# A nanobody against valyl-tRNA synthetase

The target is valyl-tRNA synthetase from Halioglobus, possibly a single domain of it.

Target sequence: MARRDALWDIDRLFIMEEKMRYSPIVLALFAIASQAQDAPIDRNSYCSNIANFAERAMQNRQAGLPPGSQINNIRLYFTTDAEREAANALVESAWKKKQASTPRRQQIQTNRFRDNAEEYCLKGKIFP

Starting nanobody, numbered sequentially like the target: QVQLQESGGGLVQPGGSLRLSCAASGDSYIFFQWGWYRQAPGHQRELVAVKDNGGKTTYTESVKGRFTISRDNARKMVYLQMNSLKPEDTAVYYCNAKAFSLGDVSPEDYDYWGQGTQVTVSS

In silico complex, binder last:
């Protein structure tokens, strides 16, 4: 995920050594830009990230790794107690699922878990 | 399957307090709503308190300010703290939890109920 550093770009806007004459249109564009600075992440993008987290959790479960393999991922992706609680519940759910006997079945379980996590996130039933 | 077991009921004098507990055991499900309901003789079961994943709580009007629902996710426990109890609070109290399993082919919402615990507020 690319980090947005748009704020430093605003500072560079003003380095143009004052040779510009500001028109009413330019001033209006500045006002519009500053008002649209912080759009909240939409639910679809949020739940897509949750689906990716669920996919990795089930991949690790199906590969036979212990549930502790997710501790660092939980800490990296989630900062609130509510999110970490939801992430722990999701990991617990993944490790209660039986490890499938073949790589193809393992992939099917992984895809299913990912898709179900996204669906329930979109329904507002997991993750705040 | 999830099993819910209530405890903490009993006989108490008006104005007293009780704390109900509900333990969840069994398969690992993701819970998204927890609740307490009650049923007095001759009445239908009614909502007492509900808590969702976002931490939002809802109480029936007659218990607001007196009852508090809480949970301990590490212990898989849900509680109902009941203060300033009145004879009208006499009922069987039921723990309810709503859950789903992400590992199913087509996951569905599941609704689990405990067997109930008696609360009696004697006059």
């Amino acid at each position: 995920m690319a980090r947005r550093d748009a704020l430093w770009d605003i500072d560079r806007l003003f380095i143009m050594e004052e040779k510009m004459r500001y028109s009413p249109i330019v001033l209006a564009l500045f006002a519009i830009a500053s008002q649209a600075q912080d759009a909240p992440i939409d639910r679809n993008s949020y739940c897509s990230n949750i689906a990716n987290f669920a996919e990795r959790a089930m991949q690790n479960r199906q590969a036979g790794l212990p549930p502790g393999s997710q501790i660092n991922n939980i800490r990296l992706y989630f900062t609130t107690d509510a999110e970490r609680e939801a992430a722990n519940a999701l990991v617990e759910s993944a490790w209660k699922k039986k490890q499938a006997s073949t790589p193809r079945r393992q992939q099917i379980q992984t895809n299913r878990f990912r898709d179900n996590a996204e669906e329930y996130c979109l329904k507002g039933k997991i993750f705040p | 399957q999830v099993q819910l077991q209530e405890s903490g009921g009993g006989l108490v004098q008006p104005g007293g307090s009780l704390r109900l507990s509900c333990a969840a055991s069994g398969d690992s499900y993701i819970f998204f709503q927890w609740g307490w309901y009650r049923q007095a003789p001759g009445h239908q079961r009614e909502l007492v308190a509900v808590k969702d994943n976002g931490g939002k709580t809802t109480y029936t009007e007659s218990v607001k300010g007196r009852f508090t629902i809480s949970r301990d996710n590490a212990r898989k426990m849900v509680y109902l703290q009941m203060n300033s109890l009145k004879p009208e609070d006499t009922a069987v109290y039921y723990c309810n939890a709503k859950a789903f399993s992400l590992g199913d082919v087509s996951p569905e919402d599941y609704d689990y109920w405990g067997q109930g615990t008696q609360v009696t507020v004697s006059s």

All structures and binding outcomes here are computed predictions, and none comes from an assay.

## The loops along the target's helices

The first variant is F32→M + F100→Y. Binder F32, in CDR1, rests against target K125, while F100, in CDR3, lies against target Y120, K125 and I126. The pair counts as a predicted loss for binding. The variant has no reliable bound structure, so either the lost ring or the added hydroxyl could be responsible. The starting design remains the current lead.

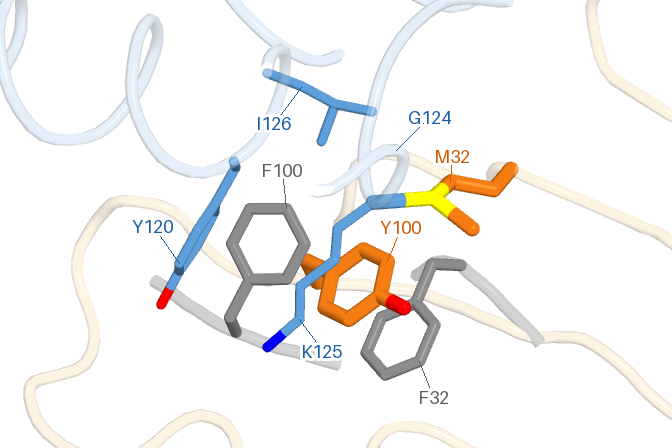
F100→Y + F32→M near target Y120, K125 and I126, with old side chains gray, new ones orange and target residues blue. The close-ups each come from a single predicted structure, whose polar contacts are dashed; a bond that most other predictions lack is treated as absent in the text.

E108→D shortens a CDR3 side chain that only grazes target Y120. We would expect this variant to bind more weakly than the current lead. It cannot be placed with confidence and is dropped. So faint an original contact does not explain the loss.

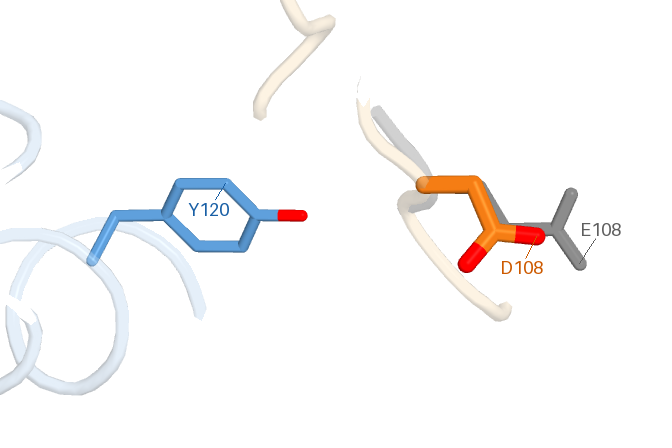
E108→D beside target Y120.

Next comes S28→T + V105→P + E108→R. In CDR1, S28 lies against target K96; in CDR3, V105 meets target R112 and E108 brushes target Y120. Together the replacements appear strongly favorable to predicted binding, and the variant becomes the current lead.

T28 keeps the K96 contact and adds a backbone hydrogen bond to target S93, while P105 stays against R112. A backbone hydrogen bond to Y120 now comes from R108 instead of binder P107, which shifts from target N116 toward E119. Proline may stiffen the loop and arginine may suit the acidic E119, but their shares cannot be separated.

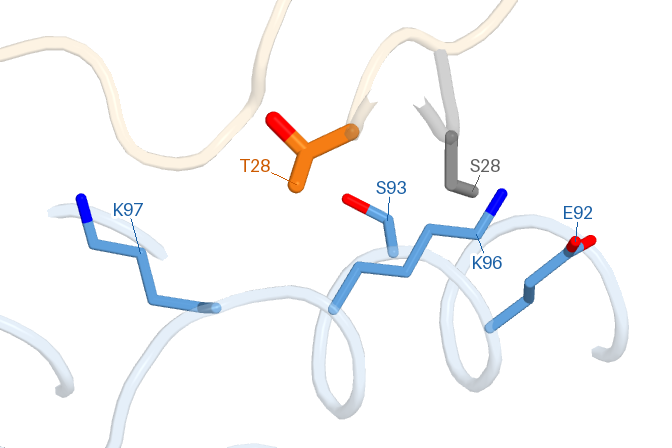
S28→T with target E92, S93, K96 and K97.

In D27→Q + N53→L, the CDR1 aspartate lightly touches target K96, and the CDR2 asparagine hydrogen-bonds to the backbone of target K125. Introducing both sharply decreases predicted affinity. No dependable complex emerges, and the pair is discarded. Leucine's side chain cannot form a hydrogen bond, a plausible cause, although the charge lost at position 27 may also matter.

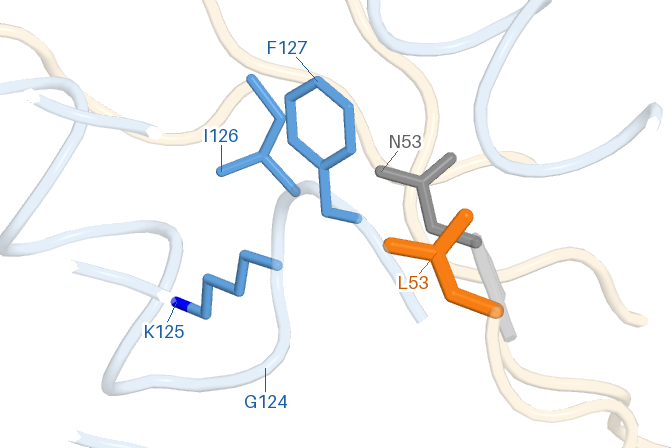
N53→L near target G124, K125, I126 and F127.

G54→N adds a side chain at a CDR2 position with no consistent target contact. Taken alone, this variant is predicted to bind about as tightly as the current lead. N54 just reaches target P128, and binder I30 gains contact with target A89, apparently too little to matter. The lead keeps its glycine.

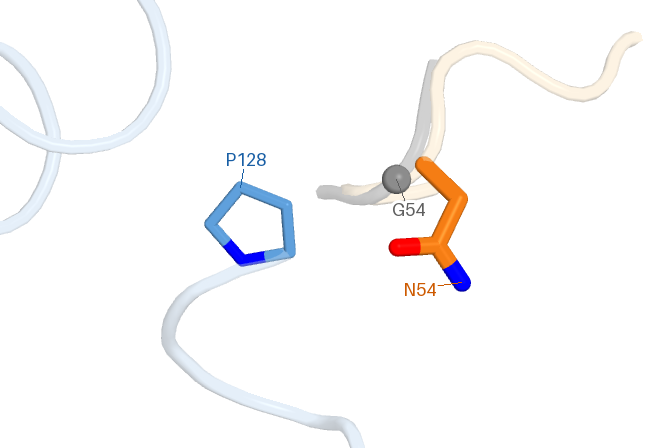
G54→N beside target P128.

The following variant is D27→N + I30→V + P105→V. Binder D27 grazes target K96, I30 sits against target S93 and I126, and P105 meets target R112. With these replacements, modelled affinity falls.

N27 has no steady partner, and V105 only skims target R112 and N116. V30 leaves I126 and lies along the target helix at A89, E92, S93 and K96. Although CDR3 gains some contacts, binder F32 and N53 both lose theirs with target K125. A weaker hold on that target loop may explain the decline, and the variant is set aside.

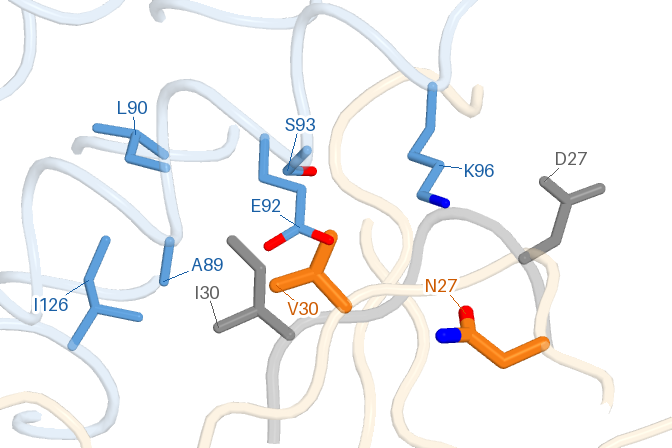
I30→V + D27→N with target A89, E92, S93, K96 and I126.

## The contacts at K125 and around N116

F32→Y + G103→E + R108→L alters the ring against target K125, a CDR3 glycine lying loosely among target K97, Q109, R112, F113 and N116, and the residue whose backbone bonds to target Y120. The combination ranks as a large predicted loss. It yields no trustworthy structure and is rejected. Glutamate may crowd the space that glycine occupies, but any of the three could contribute.

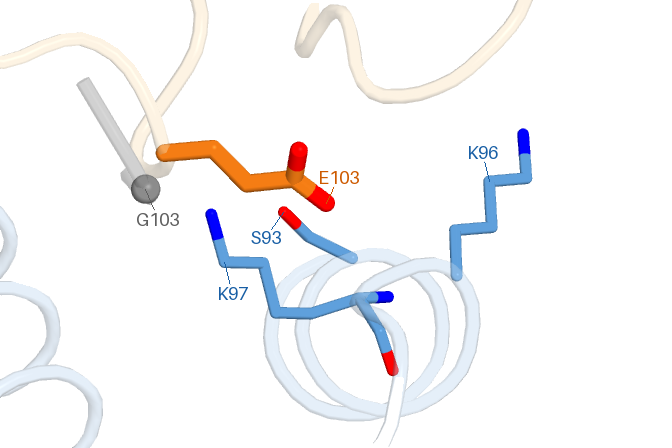
G103→E near target S93, K96 and K97.

F32→M now tests by itself the replacement of the ring against target K125. We would expect binding far weaker than the current lead's. The binding mode becomes uncertain, and F32 stays. A flat, rigid ring probably supports the lysine's hydrocarbon stem, or the binder's own loops, better than flexible methionine does.

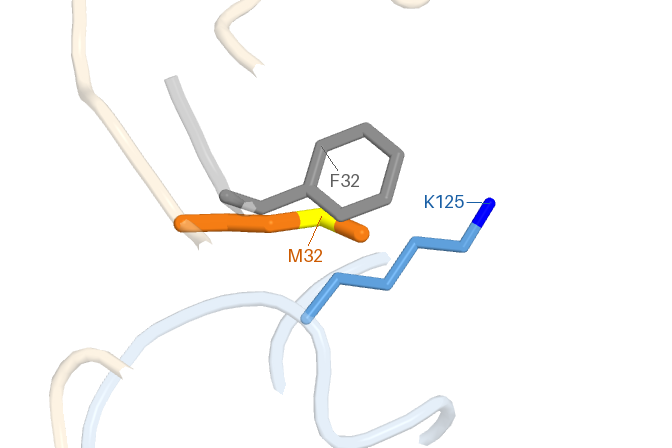
F32→M beside target K125.

L102→F + G103→Y enlarges two neighbors in CDR3. L102 nestles among target L90, F113, N116 and A117, with a backbone hydrogen bond to N116, while G103 lightly touches the surface alongside. The pair seems strongly unfavorable to predicted binding. No convincing complex is found, perhaps because two rings overfill this site, and neither replacement is kept.

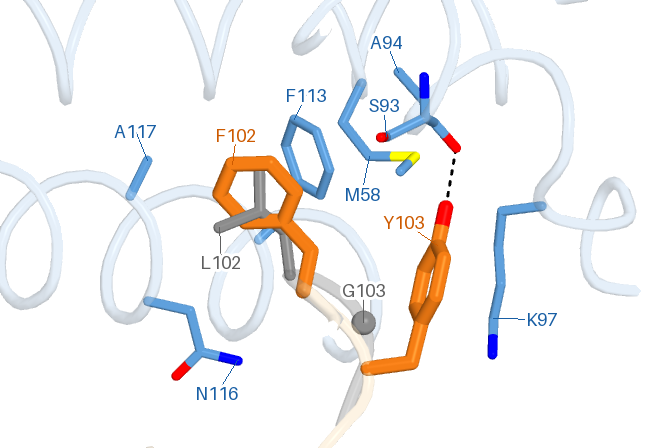
L102→F + G103→Y among target M58, S93, A94, K97, F113, N116 and A117.

G54→N + S101→D revisits the CDR2 glycine, which lacks a steady partner, and changes a CDR3 serine that grazes target N116. Introducing the pair increases predicted affinity, making this variant the current lead. D101 forms a salt bridge with target K97, whereas N54 merely brushes target G124, F127 and P128. Because G54→N alone was neutral in the same background, the new charge pair is the likely source of the gain.

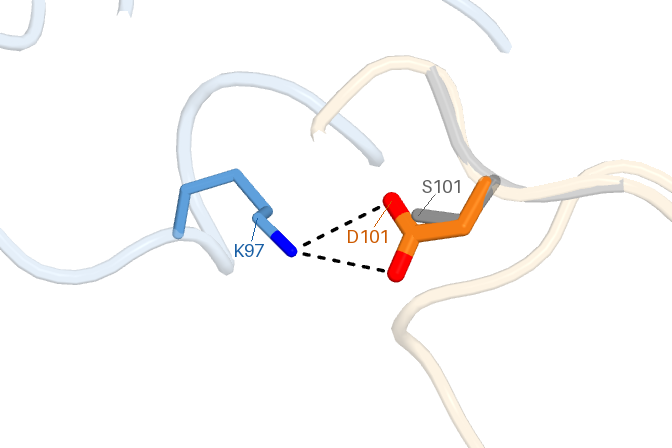
S101→D beside target K97.

## The surface around Y120

D101→G + D109→Y removes two CDR3 carboxylates. D101 pairs with target K97, while D109 pairs with target K125 and hydrogen-bonds to target Y120. This variant is predicted to bind far less tightly than the current lead. It has no reliable placement and is abandoned. Neither new side chain can form a salt bridge, which probably matters, though the cost of each is unknown.

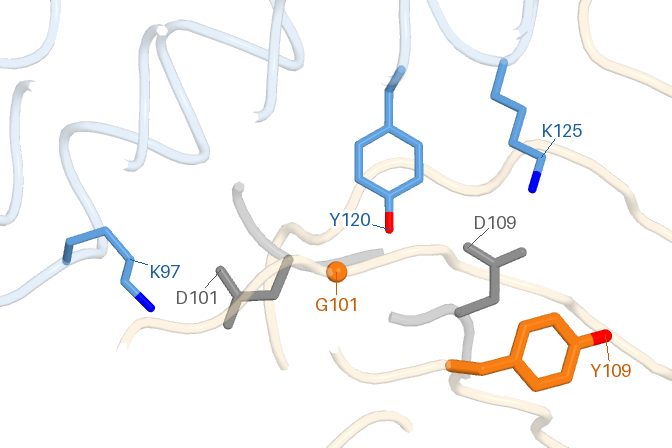
D109→Y + D101→G, laid onto the earlier design's pose, with target K97, Y120 and K125.

R108→E restores the starting residue at a position whose backbone bonds to target Y120. With this replacement, computed affinity falls steeply. E108 only grazes Y120, and binder P107 moves from target E119 back to N116. Repulsion from E119 is a possible reason, consistent with aspartate also faring poorly here. R108 is retained.

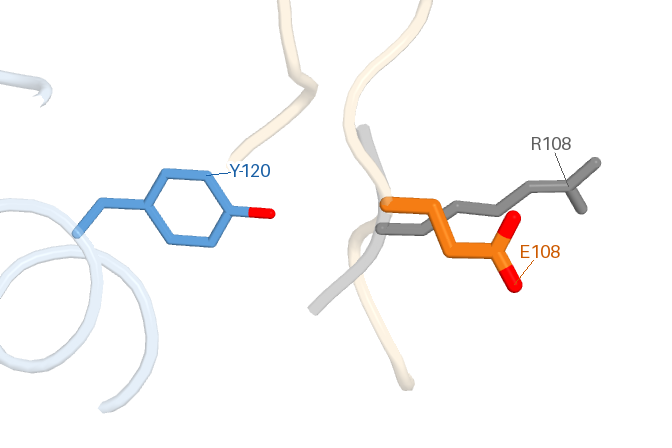
R108→E beside target Y120.

G26→V + F100→V changes a CDR1 glycine with no regular contact and the CDR3 ring spanning target Y120, K125 and I126. The pair counts as a predicted gain and becomes the current lead.

V26 brushes target K96, and V100 retains only Y120. Elsewhere, binder I30 reaches target L90, N54 settles against target P128, and P107 trades target E119 for N116, while R108 loses its bond to Y120. The smaller residue at 100 may let the loops seat differently, but neither replacement can be credited alone.

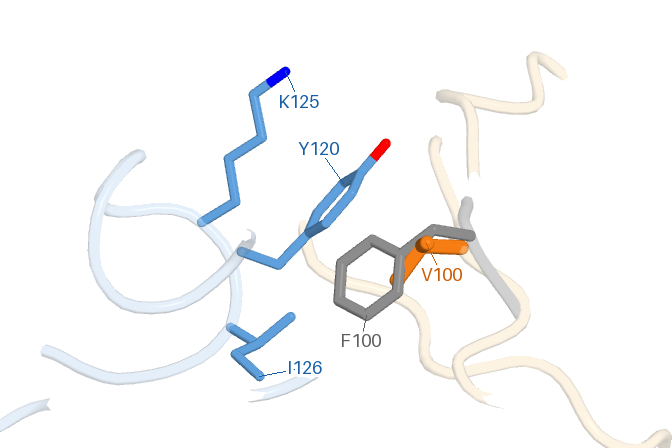
F100→V with target Y120, K125 and I126.

F32→L + L102→V trims two hydrophobic residues. Binder F32 now contacts target Y120 and K125, and L102 occupies the patch formed by target L90, F113, N116 and A117. We would expect much weaker binding than the current lead's.

L32 keeps only K125, whereas V102 preserves the leucine's contacts and adds Y120. Binder D109 loses a backbone bond to Y120, and framework N73 loosens against target E85. The methionine result makes the missing ring a suspect, though valine may also fill its site less well. Both replacements are dropped.

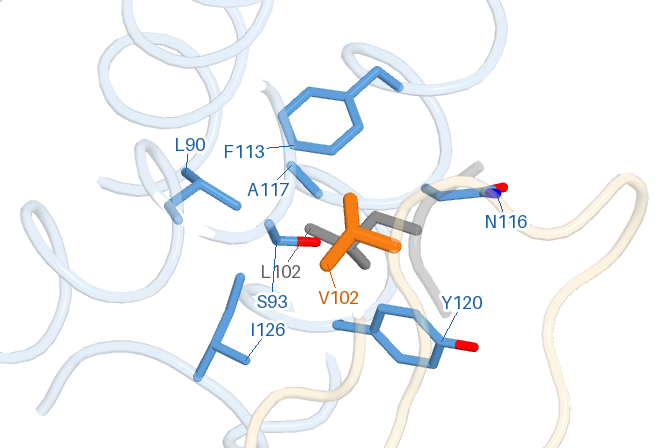
L102→V among target L90, F113, N116, A117 and Y120.

In V100→F + D109→E, the valine touches target Y120, and the aspartate bonds to Y120 through backbone and side chain while pairing with target K125. The combination appears strongly unfavorable to predicted binding and is not kept.

F100 regains target K125 and I126, but binder I30 and N54 lose target L90 and P128. E109 keeps the salt bridge yet loses both bonds to Y120, although R108 recovers its own. Glutamate may be too long to serve both partners, but the restored ring could share the blame.

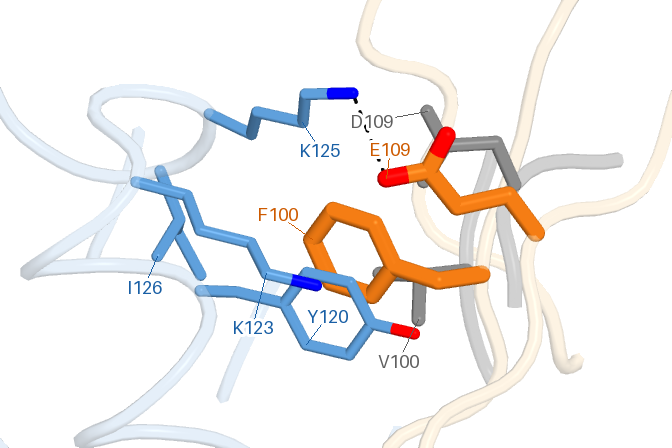
D109→E + V100→F with target Y120, K123, K125 and I126.

## The CDR1 edge

F31→I replaces a CDR1 ring that has no stable contact with the target. Introducing it increases predicted affinity, and the variant becomes the current lead. I31 has no steady partner either, but binder V26 gains a backbone hydrogen bond to target K96, and L102 exchanges target L90 for Y120. The benefit is presumably indirect, through loop shape.

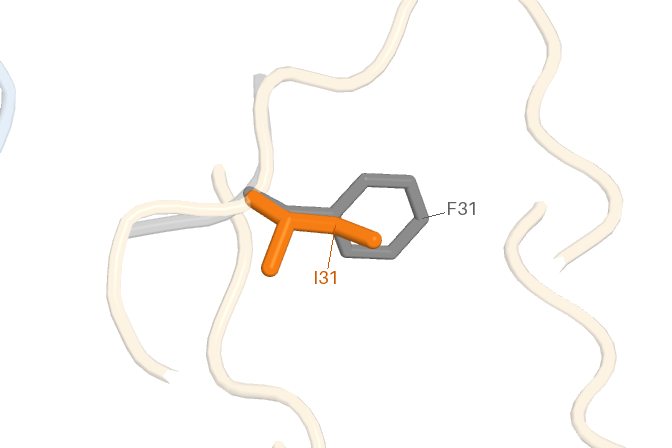
F31→I, with no target residue close enough to be drawn.

## What the target wants

The best design overall carries G26→V + S28→T + F31→I + G54→N + F100→V + S101→D + V105→P + E108→R. Its interface is modelled with confidence, and it is predicted to bind far better than the starting nanobody.

Final sequence: QVQLQESGGGLVQPGGSLRLSCAASVDTYIIFQWGWYRQAPGHQRELVAVKDNNGKTTYTESVKGRFTISRDNARKMVYLQMNSLKPEDTAVYYCNAKAVDLGDPSPRDYDYWGQGTQVTVSS

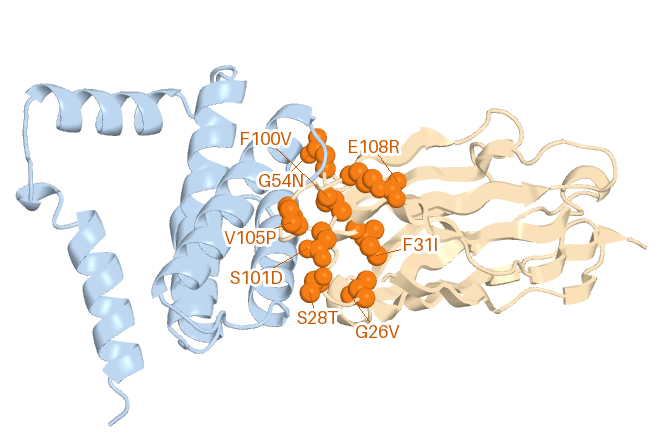
The final complex, with the target pale blue, the binder pale orange and side chains that differ from the start as orange spheres.

The predictions favor a hydrophobic center, with binder L102 against target F113, N116, A117 and Y120, and F32 against target K125. Around it they favor aspartates at binder 101, for target K97, and at 109, for target K125 and Y120. Arginine is preferred to glutamate at binder 108, and isoleucine to phenylalanine at 31.

With less certain individual contributions, the favored binder also has V26, T28 and I30 along the target helix from A89 to K96, N53 bonded to the target backbone at I126, V100 against target Y120, and P105 against target R112. Framework R71 and N73 engage target E85, and framework K76 pairs with target E92, although these positions are never varied.

The predictions disfavor methionine at binder 32 and acidic residues at 108. On the weaker evidence of combined replacements, they also disfavor other substitutes for F32, bulky residues at 102 and 103, leucine at 53, and changes to D27 or D109.